Q: Which surface of the target, a cyanobacterial peptidase M12B domain-containing protein, does this nanobody cover?

Target: MQTVRVVYLVPSDANPCEDYRHAIANAITHLQQWYLAQMENRKTFRLTDTIVEVVRTKHKARWYATNPAGEYHLWFWNNVLADSFALTGASFNDPNFIWIFYIDAENDEGQYGGAGTCGVAVLPQHDIRGLMGLSKEPISRWIGGLGHELGHAFGLPHPPGCEEDQSLPESQCIMYLGMYNYPETFLLAEDKEMLNQSRFFVG

Starting nanobody: QVQLQESGGGLVEAGGSLRLSCLGSGLISSFDAMGWFRQAPGKEREFVASILSNGRFTNYADSVKGRFTISRDNAKNTVYLQMSSLKPEDTAVYYCAGRLHYLYVVWGQGTQVTVSS

The two are predicted to dock like this:
């Protein structure tokens, strides 16, 4: 059945951290309920029985940010995608799965937060640490960040016009600035309509 | 989903020029950036150039700076790679790709460029 698969990727020089796995599981479970509430308690996405899969990668943590792969500022993302897809069989626009990858490695280029689109999201170690309460920002900000990238993975765009005019009320939705106010944020009506048509949202 | 198709490849003498085109089946302006990559036989695919959807910023691999120019024409739904001062080392299959956020999500089938010495 159509399912959101969440994967905790552990580099070859790191040990799997059960507390990280639990923090990720708590975050996605909280979002499952938040999305349910936004969909008027009618539909939400499905999770696997284990909720979070733990997968060892074949490279050291530092490799992801330092191995040349595309534009200098995108090495981390290109490397993580290549490795995660090879290890799991994931692809963009997978008809059966939305893929969420938390990689226990840091991006050194000052790029914070995740990236999501076309059925896939990738979040770095910084975001895991945020879910653990090891950041200045509250844990809820990091859950909101996951919710934002998950929305992109479901196909939700940034609200039209908000990049040019942040004063628009729509800019406070989870798909833009509102992710920082999680859980006191919202989906737009247009977003809800898209999710009602999604095969990943079930009652 | 947008599909990408490259064209304009072929055989050219060293020092010569070629212009590659990348046409989208849907709006390429829906991508945050477009990129060109290349792959020589037995080598890993490498970055060549990228351009943001608004056309204001470009990036180039060091090996092509000053010789290659990426551009886009949104009215024609096309991205170009103008290659000049071509070298045998530029011989490769050239791929166009569309990026959303940090992720290159769509790739063309590629067009062969062969530079004879």
């Amino acid at each position: 059945m159509q399912t959101v698969r969440v994967v905790y990727l552990v580099p070859s020089d790191a040990n799997p951290c059960e507390d990280y796995r639990h923090a990720i599981a708590n975050a996605i479970t909280h979002l499952q309920q938040w999305y349910l509430a936004q969909m008027e308690n009618r539909k939400t996405f499905r999770l696997t029985d284990t909720i979070v899969e733990v997968v060892r990668t074949k490279h050291k943590a530092r490799w992801y940010a330092t191995n040349p792969a595309g534009e200098y500022h995108l090495w981390f993302w290109n490397n993580v995608l290549a490795d995660s897809f090879a290890l799991t069989g994931a692809s963009f626009n997978d008809p059966n799965f939305i893929w969420i990858f938390y990689i226990d490695a840091e991006n050194d280029e000052g790029q914070y937060g995740g990236a999501g689109t076309c059925g896939v999201a990738v979040l770095p170690q910084h975001d895991i640490r945020g879910l653990m309460g090891l950041s200045k920002e509250p844990i809820s900000r990091w859950i909101g960040g996951l919710g934002h990238e998950l929305g992109h993975a479901f196909g939700l765009p940034h609200p039209p016009g908000c990049e040019e005019d942040q004063s628009l009320p729509e800019s406070q939705c989870i798909m833009y600035l509102g992710m920082y106010n999680y859980p006191e944020t919202f989906l737009l009506a247009e977003d809800k309509e898209m999710l009602n048509q999604s095969r990943f949202f079930v009652g | 989903q947008v599909q990408l198709q490259e064209s304009g490849g072929g055989l050219v003498e060293a020092g010569g020029s070629l212009r590659l085109s990348c046409l989208g089946s849907g709006l390429i302006s829906s991508f945050d950036a477009m990129g060109w990559f290349r792959q020589a036989p037995g080598k890993e695919r490498e970055f060549v150039a990228s351009i943001l959807s608004n056309g204001r910023f470009t990036n180039y691999a060091d090996s092509v700076k000053g010789r290659f120019t990426i551009s886009r024409d949104n009215a024609k739904n096309t991205v170009y790679l103008q290659m000049s001062s071509l070298k045998p080392e530029d011989t490769a299959v050239y791929y166009c790709a569309g990026r959303l956020h940090y992720l290159y999500v769509v790739w063309g089938q590629g067009t062969q460029v062969t530079v004879s010495s």

A: It covers the target's helical residues L74, W77 and L81, strand residues A115 and T117, and loops bearing E71, F92 and C118, mostly through CDR3. Numbering is sequential along each chain, with no antibody scheme. All structures and changes in binding here are predictions, not measurements.

Q: Binder Y104 lies against target E71 and hydrogen-bonds to it. What does Y104D do?

A: Predicted affinity decreases sharply, and no reliable bound arrangement emerges. Aspartate removes the ring and may put a negative charge near the acidic E71.

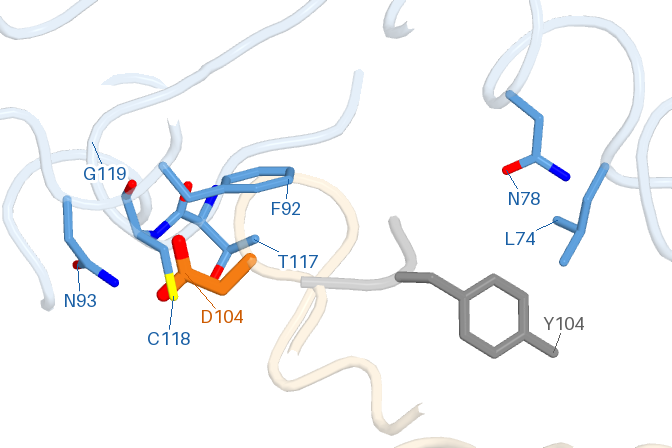
Y104D is overlaid on the earlier pose near target N78, F92 and T117, with the old side chain gray, the new one orange and the target blue. The close-ups each come from a single predicted structure, whose polar contacts are dashed; the text follows the consensus of the predictions, so the two can differ.

Q: Binder Y102 touches target L74, W77, Q111 and A115. What about Y102R?

A: The predicted effect is positive, and this becomes the working design. Arginine gives up Q111, keeps the other contacts and hydrogen-bonds to the target's G114 backbone. Its long stem probably preserves packing while its tip reaches a polar partner.

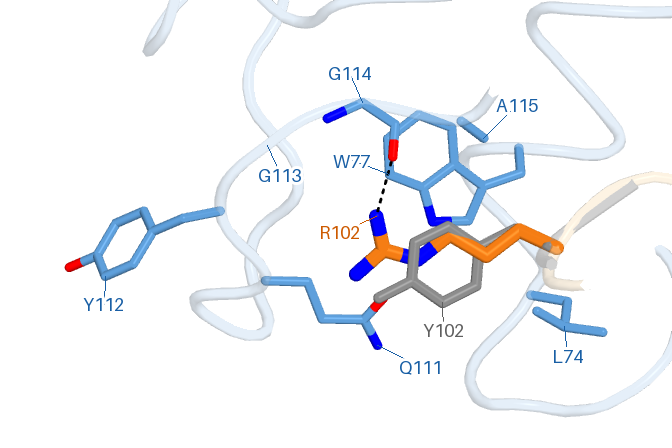
Y102R is shown with target L74, W77, G114 and A115.

Q: Binder A33 has no stable target contact, while N59 rests on target E71. How does A33S with N59K fare?

A: It comes out far behind in the prediction, with no dependable placement. The contacts do not reveal which edit is responsible.

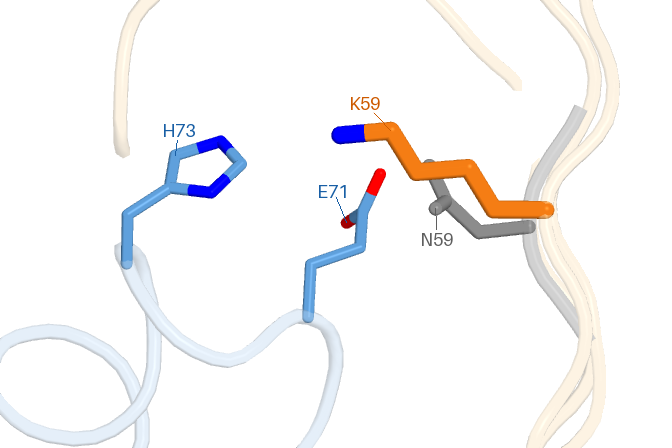
N59K is shown beside target E71 and H73.

Q: Binder L103 touches target L81, F92, A115 and T117, next to R102 and its backbone bond. What about R102L with L103V?

A: This variant is a much poorer predicted binder, with an uncertain pose. Leucine cannot make arginine's side-chain hydrogen bond, and valine has less reach than leucine; either could matter.

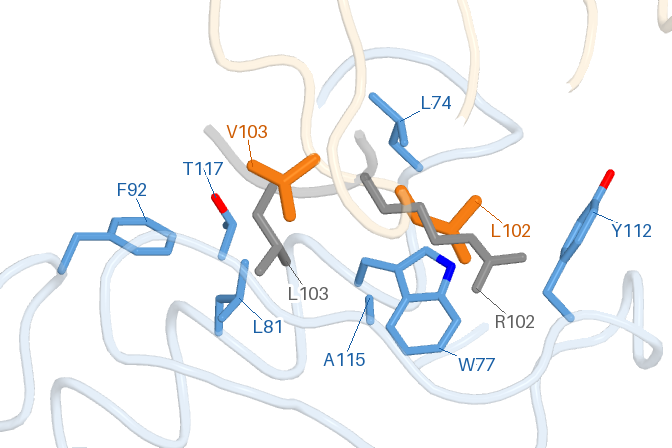
R102L and L103V appear among target L74, W77, L81 and F92.

Q: Binder L100 sits against target T117. Suppose L100W accompanies R102K, replacing the arginine bonded to target G114?

A: The predicted effect is strongly negative, and no convincing complex forms. Tryptophan may be too bulky, or lysine may not replace arginine's broad hydrogen-bonding tip.

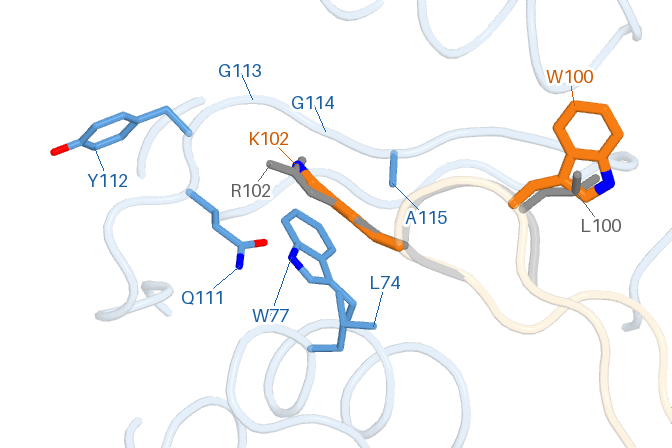
R102K and L100W appear with target W77 and Q111 through A115.

Q: And N59K alone, at the binder's contact with target E71?

A: Predicted affinity decreases. Lysine instead touches and hydrogen-bonds to target H73, apparently a poor exchange. The loss is milder than with A33S included, suggesting that A33S contributes to that pair's result.

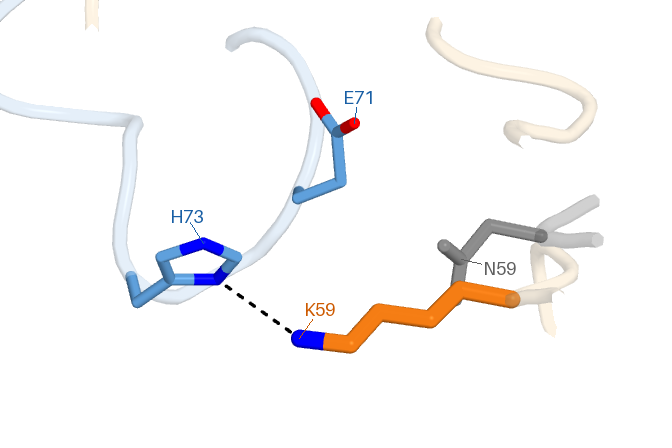
N59K is drawn with target E71 and H73.

Q: Binder R99 forms a salt bridge with target E71 and touches L74. What follows from R99Y?

A: The variant falls far behind in the prediction and cannot be placed reliably. The lost charge pairing, a poorly fitting ring, or both could be responsible.

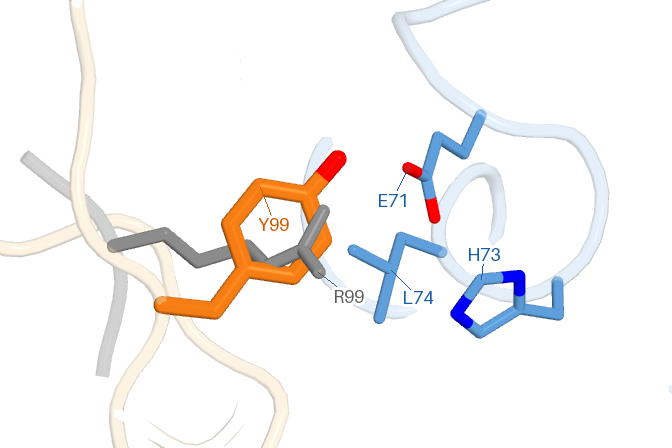
R99Y is shown near target E71, H73 and L74.

Q: What about L100W with Y104N, changing the binder's contacts with target T117 and E71, respectively?

A: Predicted affinity decreases greatly, leaving the pose unresolved. Added bulk at 100 and a missing ring at 104 are both plausible causes.

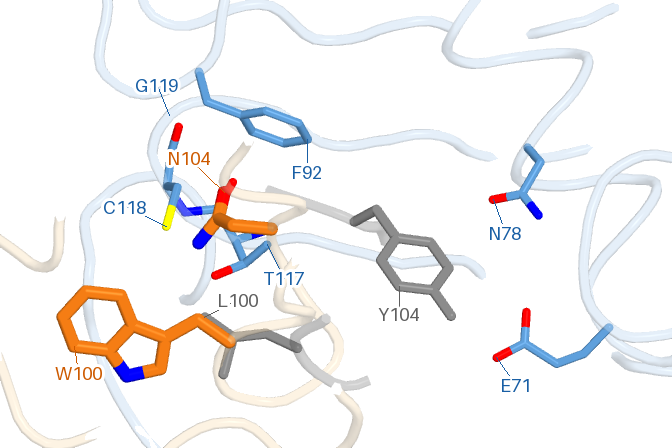
Y104N and L100W are overlaid on the earlier pose near target E71, N78 and T117.

Q: Binder R102 lies along target L74, W77 and A115. How does R102W compare?

A: It is a far poorer predicted binder, without a trustworthy pose. Since tyrosine is accommodated here, the trouble may be tryptophan's larger double ring.

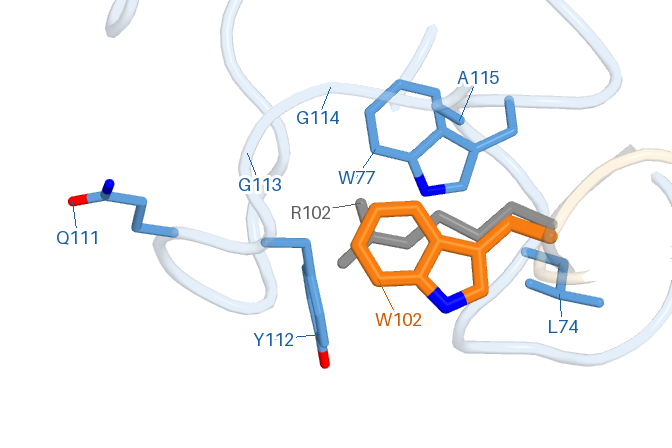
R102W appears beside target L74, W77 and G114.

Q: R99K with R102H alters the binder's salt bridge to target E71 and its bond to G114. What happens?

A: The predicted effect is negative and large, with no clear docking. Lysine keeps the charge but changes its geometry, and histidine lacks arginine's reach; their effects cannot be separated.

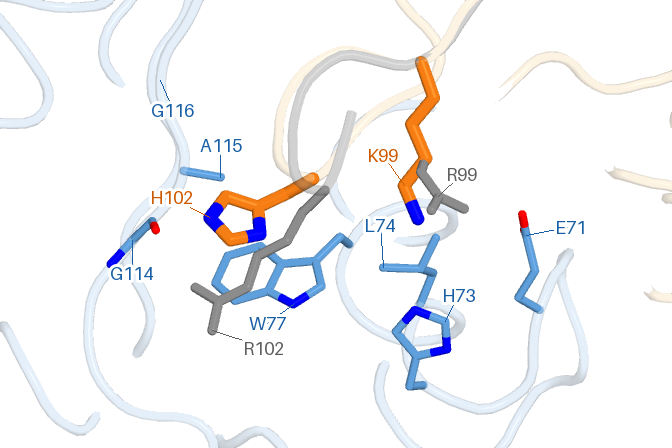
R102H and R99K are overlaid on the earlier pose near target E71, L74 and W77.

Q: Binder N59 and R99 both contact target E71, the latter through its salt bridge. What about N59K with R99V?

A: Predicted affinity increases greatly, and both edits join R102 in the working design. V99 touches target L74, while K59 only grazes E71. Binder Y104 loses its earlier E71 contacts, but H101 gains target T117, L103 gains target W77, and the R102 backbone hydrogen-bonds to target N78.

Because N59K alone is unfavorable, R99V appears decisive, at least alongside K59. A compact hydrophobic residue may let CDR3 settle in a way that arginine and tyrosine do not.

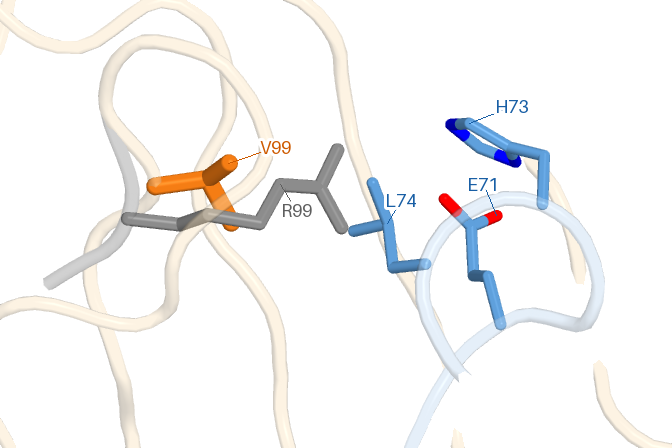
R99V is shown with target E71, H73 and L74.

Q: Binder Y104 now touches target G70, L74 and N78, hydrogen-bonding to E71's backbone and, through its own backbone, to N78. What does Y104S do?

A: It comes out far behind in the prediction, with no settled pose. As with aspartate, a short side chain probably cannot fill the ring's space.

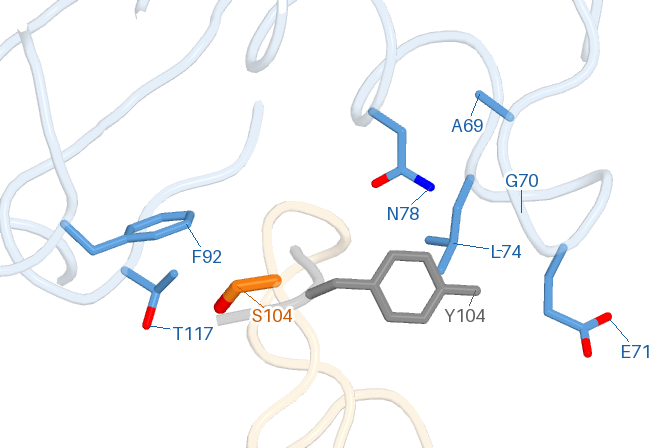
Y104S appears among target G70, E71, L74 and N78.

Q: Binder S50 hydrogen-bonds to target E71, and L100 still meets target T117. How about S50M with L100G?

A: This is a much poorer predicted binder, and its placement is unclear. Methionine may crowd E71 while sacrificing the hydroxyl bond, and glycine may loosen CDR3.

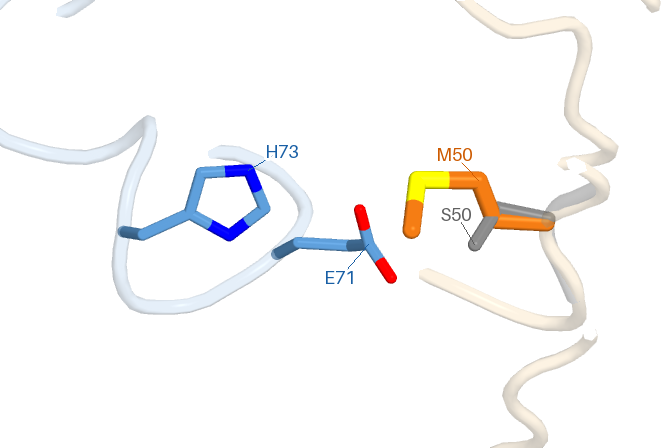
S50M is overlaid on the earlier pose beside target E71 and H73.

Q: Binder R102 now bonds to the backbones of target Y112 and G114. What is the effect of R102N?

A: Predicted affinity decreases steeply, with no credible complex. Asparagine can hydrogen-bond but is probably too short to reach those partners.

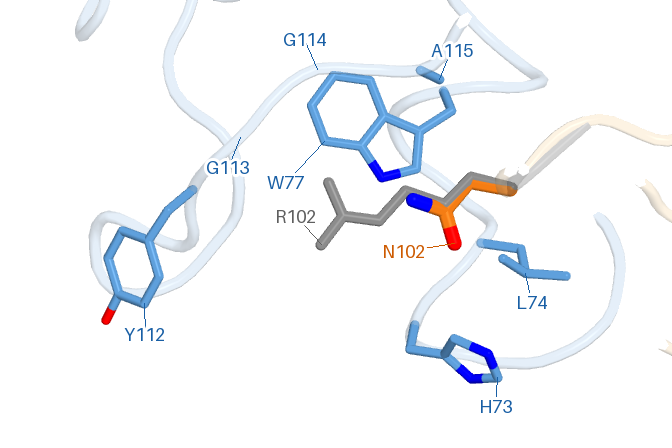
R102N is drawn near target W77, Y112 and G114.

Q: Binder L100 and L103 both touch target T117, with L103 also against W77, L81, F92 and A115. What about L100Y with L103Y?

A: The predicted effect is strongly negative, and the bound arrangement is doubtful. Tyrosine may overfill the hydrophobic site around 103, though neither edit is isolated.

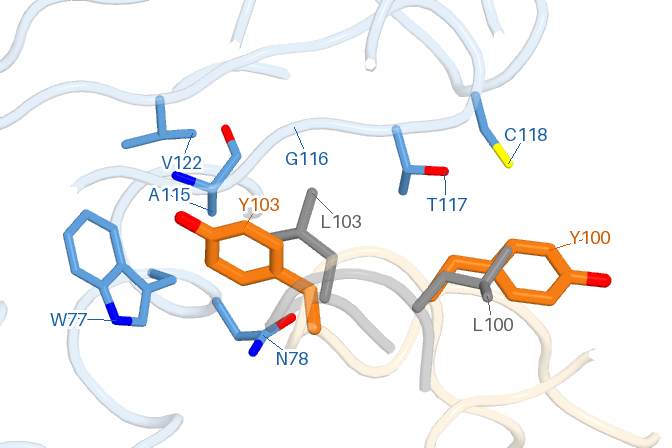
L103Y and L100Y are overlaid on the earlier pose near target W77, A115 and T117.

Q: Binder K59 brushes target E71, and L100 leans on target T117. How does K59V with L100K do?

A: It comes out ahead in the prediction, and both edits enter the working design. V59 sits against E71, and K100 retains T117. Valine may fit more snugly, while lysine's stem may substitute for leucine, but neither can be credited alone.

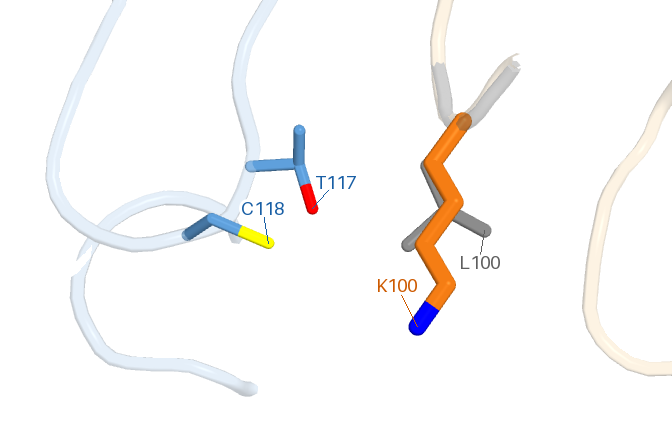
L100K is shown beside target T117 and C118.

Q: And R102S, where the binder's arginine still spans target L74, W77 and A115 to reach Y112 and G114?

A: Predicted affinity decreases sharply, with no reliable pose. Serine presumably offers neither the packing length nor the reach.

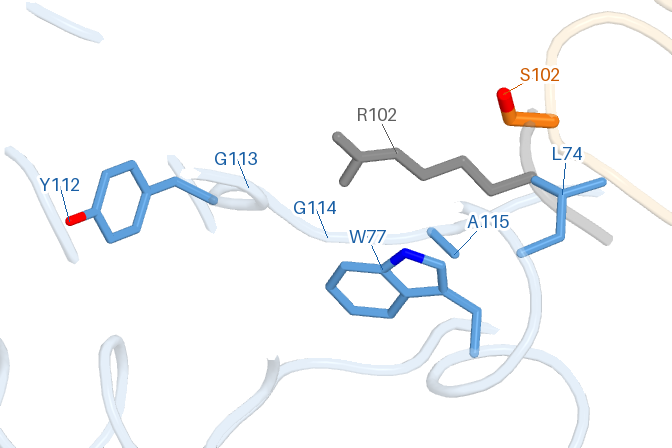
R102S is overlaid on the earlier pose near target W77, Y112 and G114.

Q: Which design is best overall?

A: The one carrying N59V, R99V, L100K and Y102R relative to the start. It is a far better predicted binder, with a confidently modelled interface.

Its sequence: QVQLQESGGGLVEAGGSLRLSCLGSGLISSFDAMGWFRQAPGKEREFVASILSNGRFTVYADSVKGRFTISRDNAKNTVYLQMSSLKPEDTAVYYCAGVKHRLYVVWGQGTQVTVSS

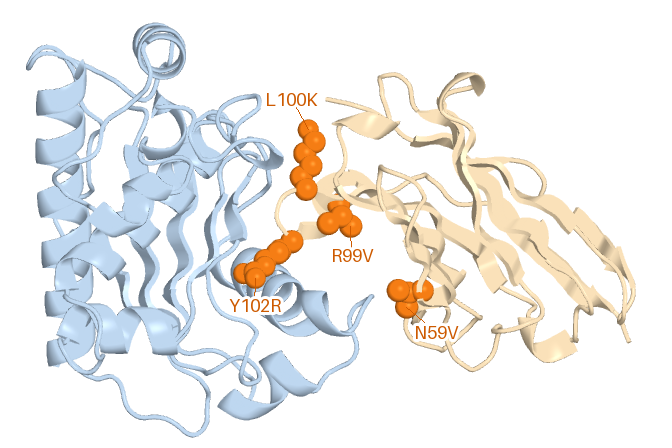
The whole complex shows the target in pale blue and the binder in pale orange, with changed side chains as orange spheres.

Q: What does this target want from a binder?

A: The predictions favor a CDR3 with arginine at 102, crossing target L74 and W77 to reach the Y112 and G114 backbones, and tyrosine at 104, against target G70, L74 and N78. At binder 99, they favor compact valine over the salt-bridging arginine. Leucine at 103 appears to suit the hydrophobic patch around target L81 and F92, and S50 bonds to target E71, though both are changed only in paired edits. Valine at 59 and lysine at 100 are favored together.

The predictions argue against short polar residues at binder 102 or 104, tryptophan at 102 and tyrosine at 99. Aromatics or glycine at 100 are also suspect, but that evidence comes only from combinations.